Designing an antibody Fv against gamma-glutamylcyclotransferase

An arginine in a loop was the most distinctive residue of this site on gamma-glutamylcyclotransferase from Comamonadaceae, sitting among acidic side chains of the starting antibody. All structures and binding effects here came from computation, not experiment.

Target sequence: MPEGLQRYVFVYGTLRRSGRNDINRLEPTPQFIGMGAVRGRLYHIDWYPGLTLGSDEAVDVVGEVYAIEPALEALLDGYEGIESGLDSEYFKRDLEIDVDGRAYPCLVYEANPAFVRGKTLIGHGDWILFSSGANSIS

Starting Fv: VH: QVQLVESGGGLVQPGRSLRLSCAASGFTFSDYHMHWVRQVPGKGLEWVSGIASKSNVAVYADFVKGRFTIARDNAKNSLFLQMNSLRAEDTALYYCAKDRGGGPRGGSGMDVWGQGTTVTVSS VL: AIQMTQSPSSLSASVGDRVTITCRTSQTVSDALNWYQQKPGKAPKLLIYDATNLQSGVPSRFSGSGYGTDFTLTISSLQPEDFATYFCQQERIFSAAFGQGTKVEIK

This is the structural model for those sequences.
């Protein structure tokens, strides 16, 4: 399969394995590539997080890289509000992300800084660790 | 008064088509994801299809993929379900339902439902 | 597709009883689970959203709990008007799945 035609996504929030909207439950089914990280800030927005890029107060934000088909990208874009044409809560970014020593050109949904103003930083950069720890007592 | 009103149900033969409509009022229709949910008499609820508020991204249950098409007209506050190649097992009461949450993410349950429109598929 | 199992399928209880209905999912759904009440001849009514939040206008005797795969709807003191069928509903991106329902009968 030609790599130049393959689409990849980096997911860091509710789309991660065990997350509220685990991407592996969506169709067309993605292919897991591996774990990766992005330098930035991870915010607790609500039941979902937001990543902002840049060096200020940056940590390694933990995520997962998947190969995806165009139809799944369209579904994710709709969910993240990219197709609204208004002041979007998220923006599409293209970043190279290392997975086991190999760089992958990944789509990343970056939170609009205006929507994370006043939200709590998740200092360790791992949404699944954060969200499971908050609800681990049962 | 937030309200959803379904129409277009009826008796049809297997293999034929039917188009359901849902008229919305009392809320900003274009801010909310919408769903069709059906119920066979005496049985449980079965999600059929959903459509995003603005992007027109649509998702379908496996049992109706390829036969049903969900659509919306935000200018007319209307939701539609085009049902082709109908089968006896499609016989049900069909509800229109609105997501509770607005915006691109929506979710948090379906807080407004219509009374439903009955589809009967029989020879 | 994610399997949804409600327990029990039906129950009978007296006015004033504490009633507990459970919903189990085949995979974790975090807190993305909602509860509905449906009375005969009526559309479903949302009771609890996102596992624990009470919908506006719903009596405080209803509560929800759970996270992951195991969820509970509790009616703290059953009233005559609570005769109904109760459904859990798993939420996904632009999608949903419903449990099979639990019929609650008042003696």
């Amino acid at each position: 399969m030609p790599e130049g035609l393959q689409r990849y996504v980096f997911v860091y929030g509710t789309l991660r394995r065990s997350g509220r909207n685990d991407i592996n439950r969506l169709e067309p089914t993605p292919q897991f590539i591996g774990m990766g990280a992005v330098r930035g800030r991870l915010y607790h927005i609500d039941w979902y997080p937001g990543l902002t890029l840049g060096s200020d107060e940056a940590v390694d934000v933990v995520g997962e890289v998947y190969a995806i088909e165009p139809a799944l990208e369209a579904l994710l874009d709709g969910y993240e509000g990219i197709e609204s044409g208004l002041d979007s809560e998220y923006f599409k970014r293209d970043l190279e992300i290392d997975v086991d020593g190999r760089a992958y050109p990944c789509l990343v949904y970056e939170a609009n800084p205006a929507f994370v103003r006043g939200k709590t930083l998740i200092g360790h950069g791992d949404w699944i660790l954060f969200s499971s720890g908050a609800n681990s007592i049962s | 008064q937030v309200q959803l009103v379904e129409s277009g149900g009826g008796l049809v033969q297997p293999g034929r088509s039917l188009r359901l409509s849902c008229a919305a009022s009392g809320f900003t229709f274009s801010d909310y994801h919408m769903h069709w949910v059906r119920q066979v008499p005496g049985k449980g609820l079965e999600w059929v299809s959903g459509i995003a508020s603005k992007s027109n991204v649509a998702v379908y249950a496996d049992f109706v993929k390829g036969r049903f098409t969900i659509a919306r007209d935000n200018a007319k506050n209307s939701l539609f379900l085009q049902m082709n190649s109908l089968r006896a097992e499609d016989t049900a009461l069909y509800y229109c339902a609105k997501d509770r949450g607005g915006g691109p993410r929506g979710g948090s349950g379906m807080d407004v439902w219509g009374q439903g429109t009955t589809v009967t598929v029989s020879s | 597709a994610i399997q949804m199992t409600q327990s029990p399928s039906s129950l009978s209880a007296s006015v004033g009883d504490r009633v507990t209905i459970t919903c189990r999912t085949s995979q974790t759904v975090s807190d993305a689970l909602n509860w509905y009440q449906q009375k005969p001849g009526k559309a479903p009514k949302l009771l609890i959203y996102d596992a624990t939040n009470l919908q506006s206008g719903v009596p405080s005797r209803f509560s929800g709990s759970g996270y992951g795969t195991d969820f509970t709807l509790t009616i703290s003191s059953l009233q005559p008007e609570d005769f109904a069928t109760y459904f859990c509903q798993q939420e996904r991106i632009f999608s949903a799945a419903f449990g099979q329902g639990t019929k609650v009968e008042i003696k």

H: and L: mark the binder's heavy and light chains, each numbered sequentially; unprefixed residues are the target's. That arginine, R20, formed salt bridges with L:D31, L:D50 and L:E91. CDR-L3 covered a largely hydrophobic patch around L75 and Y79, while CDR-H3 reached W47, Y48 and E80. Each mutant was compared with the template, the best design up to then.

The first mutant was H:G102R+H:G103Y+L:A32G. Neither CDR-H3 glycine had a steady contact, and the CDR-L1 alanine rested on R20. Computed binding went up, making this the template. H:Y103 hydrogen-bonded to S84 and the G81 backbone, while H:R102 found no partner and L:G32 only grazed R20. The tyrosine's reach probably helped, though it was not tested alone.

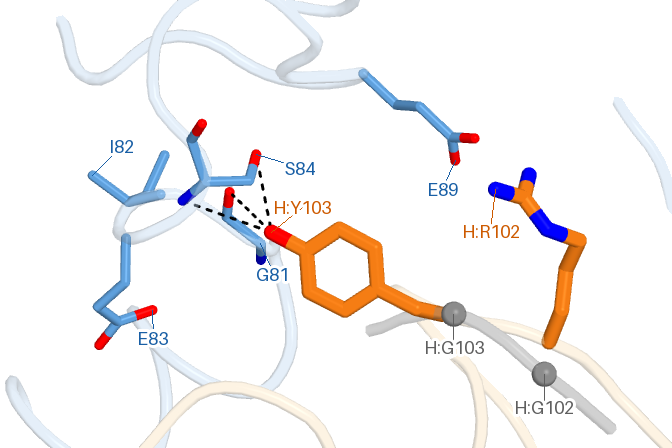
H:G103Y and H:G102R near G81, E83 and S84, with old side chains gray, new ones orange and target residues blue. Each close-up shows one of several predicted models, with close polar atoms joined by dashes; the text follows the consensus of the predictions, so the two can differ.

L:G32R+L:D50A+L:R92E changed that glycine, the CDR-L2 aspartate paired with R20, and a CDR-L3 arginine brushing N21. The predicted effect was strongly negative, with no reliable placement of the antibody. Removing an acid and adding a positive charge beside R20 may have repelled it.

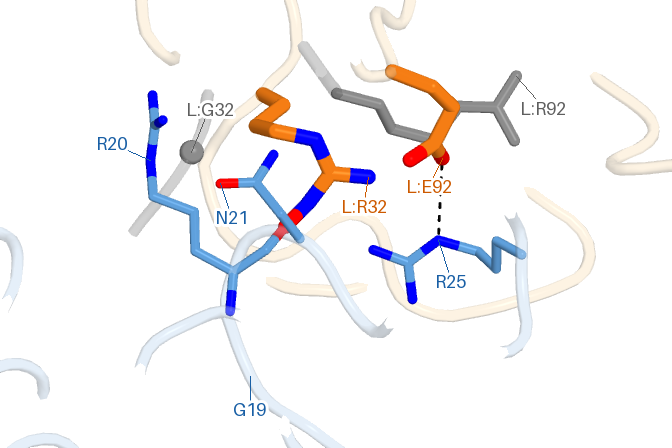
L:G32R and L:R92E with R20, N21 and R25.

In H:S55N+H:G106P, the CDR-H2 serine had lightly touched G78 and E83, and the CDR-H3 glycine W47. The mutant was far inferior by the score and yielded no trustworthy complex. Proline restricts the backbone and lacks an amide hydrogen, so it may have distorted the loop.

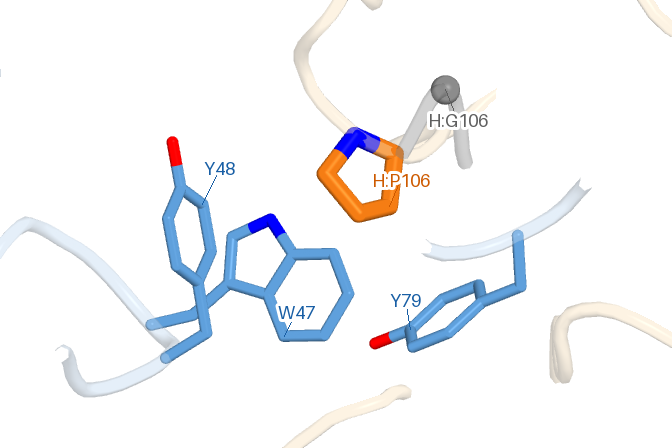
H:G106P with W47, Y48 and Y79.

H:S55R+H:S108T+L:S30M replaced the same CDR-H2 serine, a CDR-H3 serine skimming R20 and W47, and a CDR-L1 serine lying against R20. Computed binding went down. H:R55 reached D77 and the I82 backbone, H:T108 met W47, and L:M30 spread over G19, R20 and S131. These added contacts did not explain the decline.

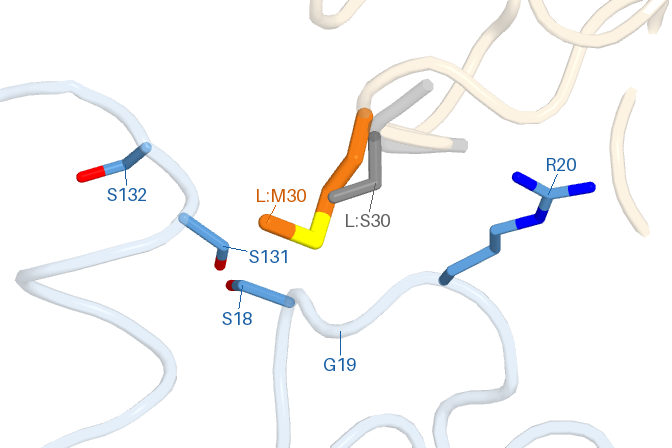
L:S30M with G19, R20 and S131.

L:S30L+L:G32S+L:D50L altered residues that packed against, grazed and salt-bridged R20, respectively. The combination was predicted to be severely damaging, and the binding geometry became uncertain. Leucines probably made poor neighbours for a charge previously offset by aspartate.

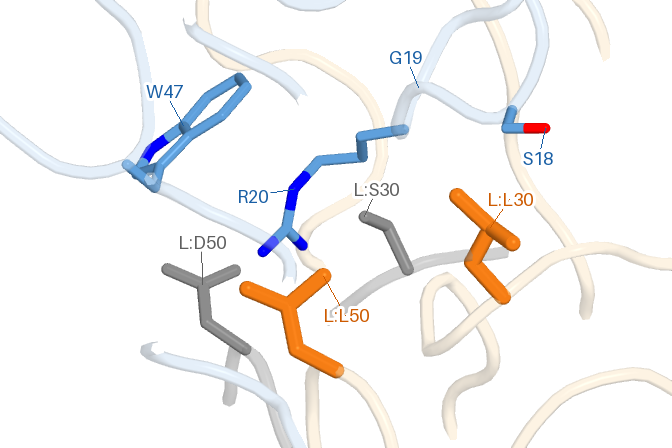
L:S30L and L:D50L with R20 and W47.

H:Y103R+H:S108N+L:D31F exchanged the tyrosine bonded to G81 and S84, the serine near W47, and a CDR-L1 aspartate paired with R20. Computed binding went down sharply. H:R103 gained a salt bridge to E83, H:N108 remained marginal, and L:F31 leaned on R20 and W47. The new ion pair apparently could not offset the lost polar interactions.

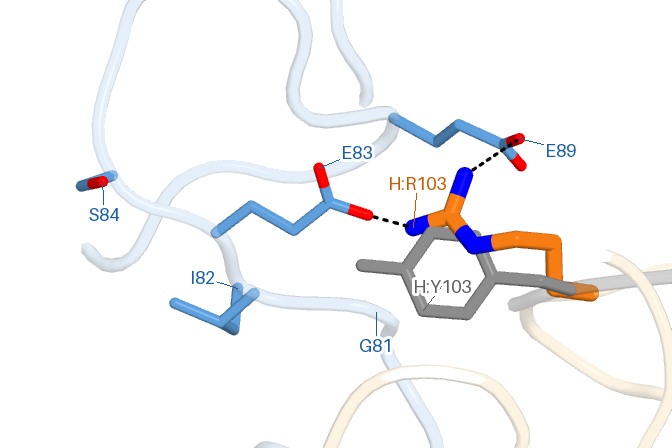
H:Y103R with G81, E83 and S84.

H:Y103R+L:S30Y+L:F94T changed that tyrosine again, the serine against R20, and the CDR-L3 phenylalanine covering L75, G78 and Y79. It was much inferior by the score, without a dependable pose. A small, polar threonine may have left that helical surface uncovered.

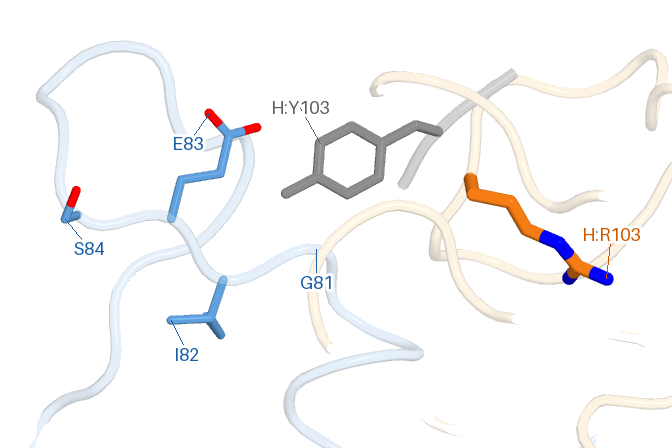
H:Y103R with G81, I82, E83 and S84.

Next came H:P104R+H:R105H+L:R92H. The CDR-H3 proline had touched E80, G81 and E89; its neighbouring arginine had contacted W47, Y48, Y79 and Y90 and paired with E80; L:R92 had brushed N21. The predicted effect was positive, and this became the template. H:R104 took over packing on Y48, Y79 and Y90, its backbone bonding to Y79, while H:H105 hydrogen-bonded to Y48. L:H92 bonded to the N21 and D22 backbones and lay against R25 and L26. Histidine, compact and mostly neutral, plausibly suited the positive R25 better, but individual contributions were unresolved.

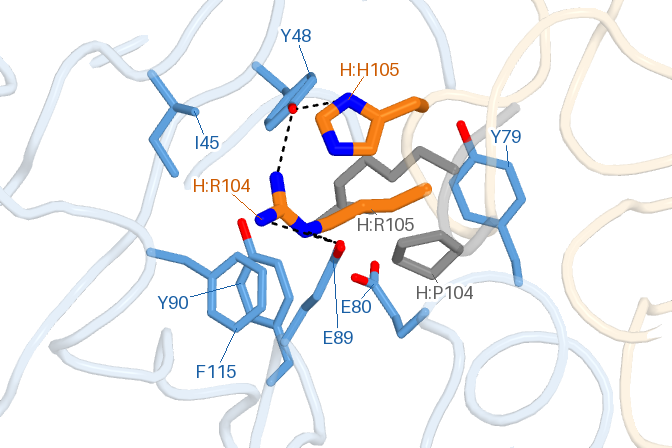
H:P104R and H:R105H with Y48, Y79, E80, E89 and Y90.

H:H33Q+L:D31W replaced a CDR-H1 histidine now resting on Y79 and an aspartate bridging to R20. Computed binding went down. H:Q33 had no steady contact, and L:W31 packed on R20 and W47. As with phenylalanine, an aromatic ring seemed an inadequate substitute for the charge.

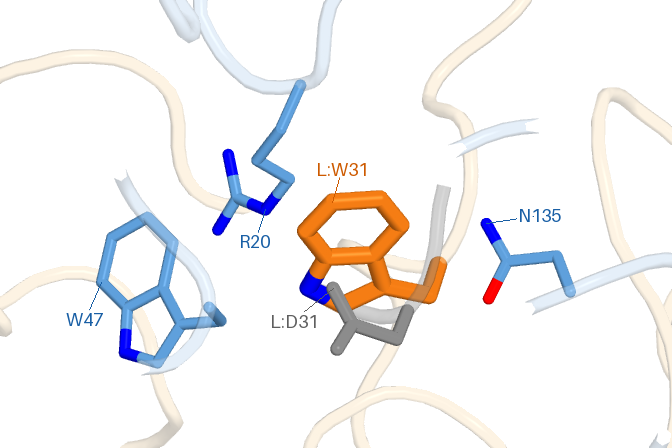
L:D31W with R20, W47 and N135.

In H:V59A+H:S108F+L:D50E, the CDR-H2 valine had grazed L75, the serine had hydrogen-bonded to W47, and the aspartate had paired with R20. The predicted effect was strongly negative. H:A59 lost contact, L:E50 kept the salt bridge, and H:F108 pressed on R20 and W47. The H:G106 backbone bond to Y79 vanished, suggesting that added bulk disturbed CDR-H3.

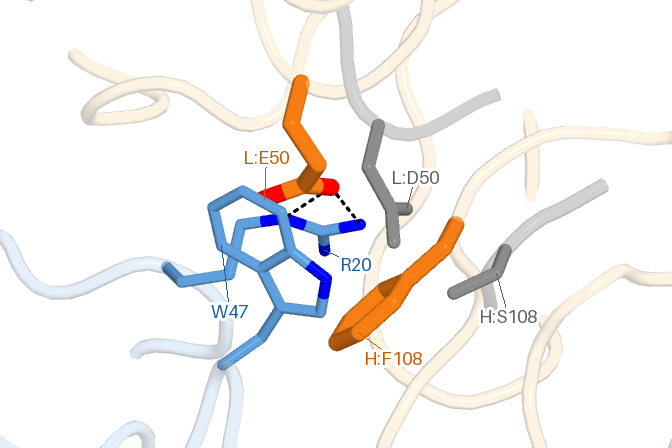
H:S108F and L:D50E with R20 and W47.

H:Y103G+H:R104P+L:S30G changed the tyrosine, now contacting G81 and E83, the arginine among Y48, Y79 and Y90, and the serine against R20. This was inferior by the score. H:G103 had no steady partner, H:P104 sat on E80 and E89, and L:G30 merely skimmed S18 to R20. The shorter side chains probably covered too little surface.

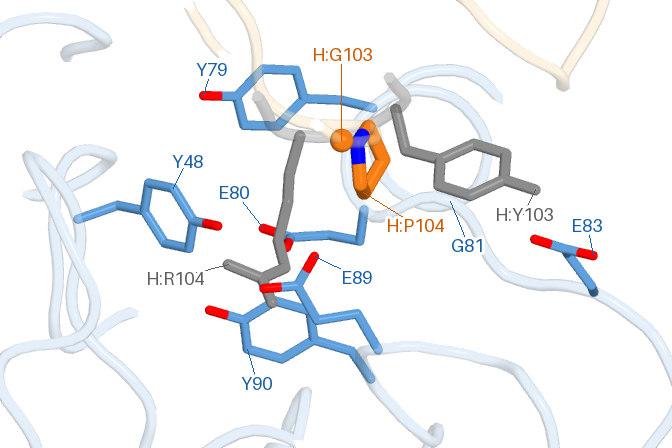
H:R104P and H:Y103G with Y48, Y79, E80, E83 and E89.

H:Y103G+H:R104P+L:H92S combined the same CDR-H3 reversions with replacement of the histidine bonded to N21 and D22. It was predicted to be damaging. The antibody shifted, H:H105 lost its bond to Y48, and L:S92 touched R20 and N21 without those backbone bonds. Both setbacks suggested that H:Y103, H:R104 or the pair mattered.

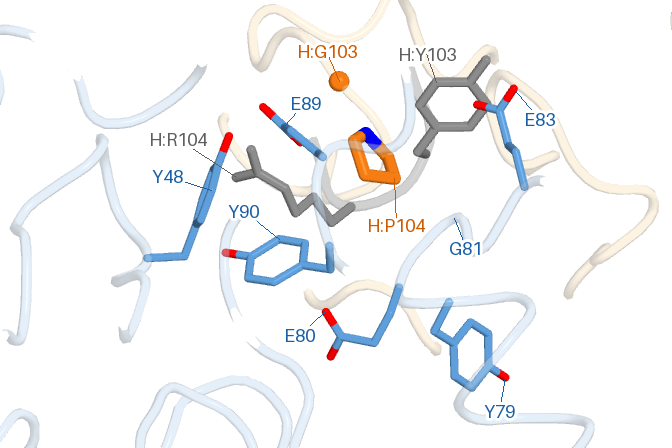
H:R104P and H:Y103G with Y79, G81, E89 and Y90.

H:S53N+L:S30Q altered a CDR-H2 serine without steady contacts and the serine against R20. The change was predicted to be advantageous and was carried into the template. H:N53 only brushed G78, whereas L:Q30 packed on G19 and R20 and hydrogen-bonded to the R20 backbone and S131. Glutamine was the likelier contributor, offering a long, polar arm that methionine, leucine, tyrosine and glycine could not mimic.

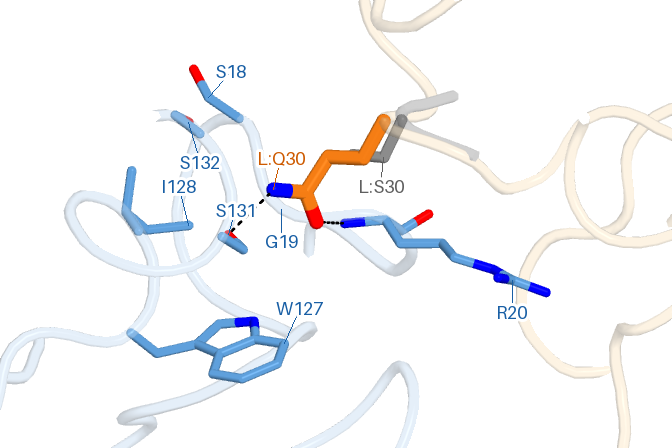
L:S30Q with G19, R20 and S131.

H:S108V+L:H92R replaced the serine, now hydrogen-bonded to R20 and W47, and the histidine against N21, D22, R25 and L26. Computed binding went down steeply. H:V108 only packed on W47, L:R92 scarcely reached N21, and the backbone bonds from H:G106 to Y79 and H:G107 to R20 disappeared. Losing this polar network probably accounted for the drop.

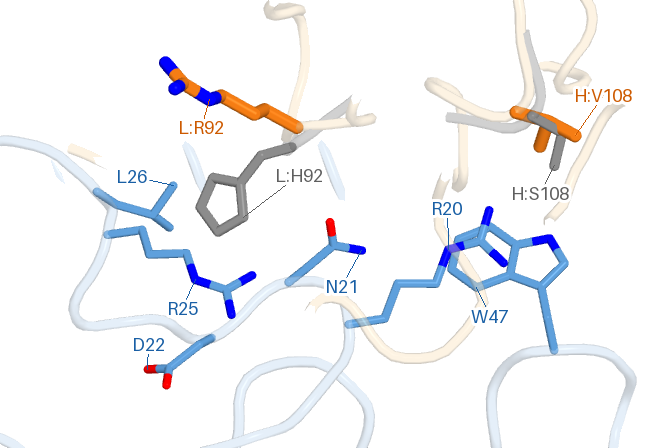
L:H92R and H:S108V with R20, N21, D22, R25 and W47.

L:G32I+L:Q90P changed a glycine grazing R20 and a CDR-L3 glutamine grazing R25. The mutant was far inferior by the score. L:I32 packed on R20, L:P90 made no steady contact, and both H:G107 and H:S108 lost their bonds to R20. Isoleucine may have crowded the arginine, or proline may have bent CDR-L3.

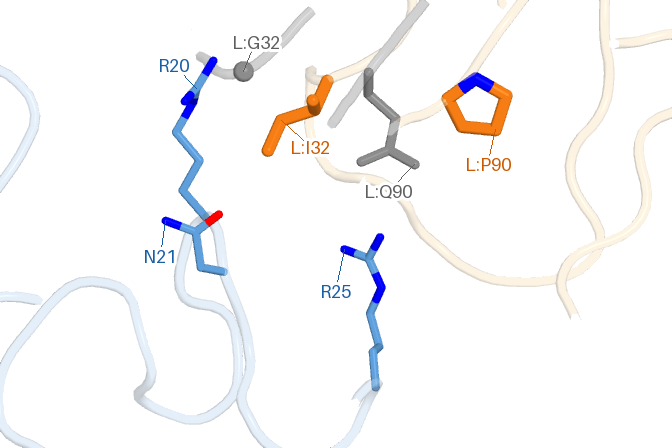
L:G32I and L:Q90P with R20, N21 and R25.

In H:N53R+L:Q90E+L:I93D, the asparagine and glutamine had been marginal at G78 and R25, while the CDR-L3 isoleucine had nestled among N21, L26, L75 and Y79. The predicted effect was strongly negative, leaving no credible pose. Burying aspartate in that largely nonpolar patch was a plausible cause.

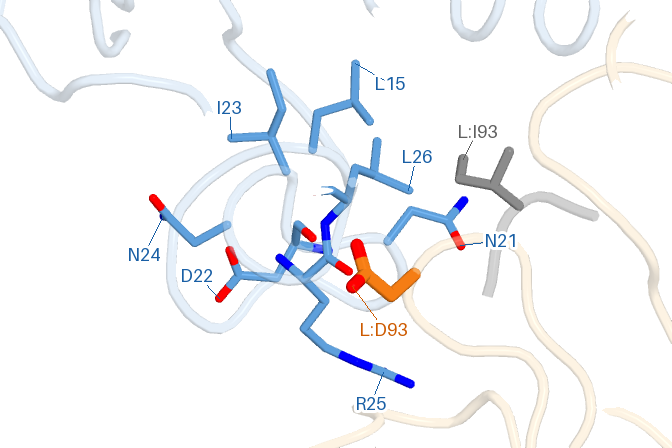
L:I93D laid onto the template's pose, with L15, N21, R25 and L26.

The best design therefore carried H:S53N+H:G102R+H:G103Y+H:P104R+H:R105H and L:S30Q+L:A32G+L:R92H. It was far superior to the start by the score, with a confidently predicted interface in which H:R104 now paired with E89 and H:K54 with E83.

Final Fv: VH: QVQLVESGGGLVQPGRSLRLSCAASGFTFSDYHMHWVRQVPGKGLEWVSGIANKSNVAVYADFVKGRFTIARDNAKNSLFLQMNSLRAEDTALYYCAKDRGRYRHGGSGMDVWGQGTTVTVSS VL: AIQMTQSPSSLSASVGDRVTITCRTSQTVQDGLNWYQQKPGKAPKLLIYDATNLQSGVPSRFSGSGYGTDFTLTISSLQPEDFATYFCQQEHIFSAAFGQGTKVEIK

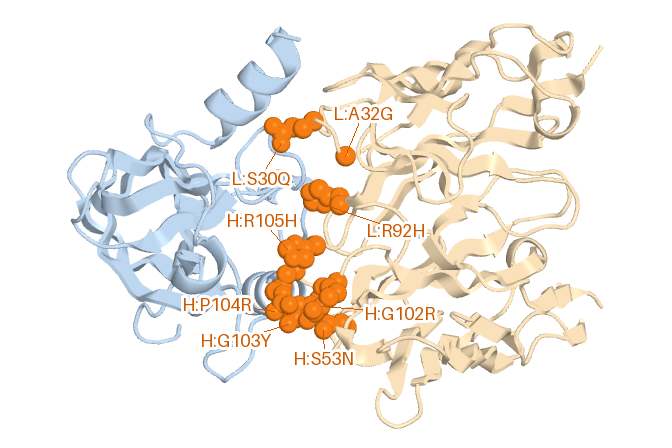
The final complex, with the target pale blue, the binder pale orange and side chains differing from the start as orange spheres.

The predictions favored surrounding R20 with aspartates at L:31 and L:50, glutamine at L:30, glycine at L:32 and a small hydrogen-bonding serine at H:108. They favored hydrophobic L:I93 and L:F94 over L75 and Y79, and histidine at L:92 against the N21 and D22 backbones. In CDR-H3 they favored tyrosine at H:103, arginine at H:104 near E80 and E89, histidine at H:105 beside Y48, and glycines at H:106 and H:107 offering backbone bonds. Although no mutation was tested alone, the predictions argued against removing the acids around R20, crowding it with hydrophobic or positive side chains, putting polar residues on the L75 patch, and introducing proline into these contact loops.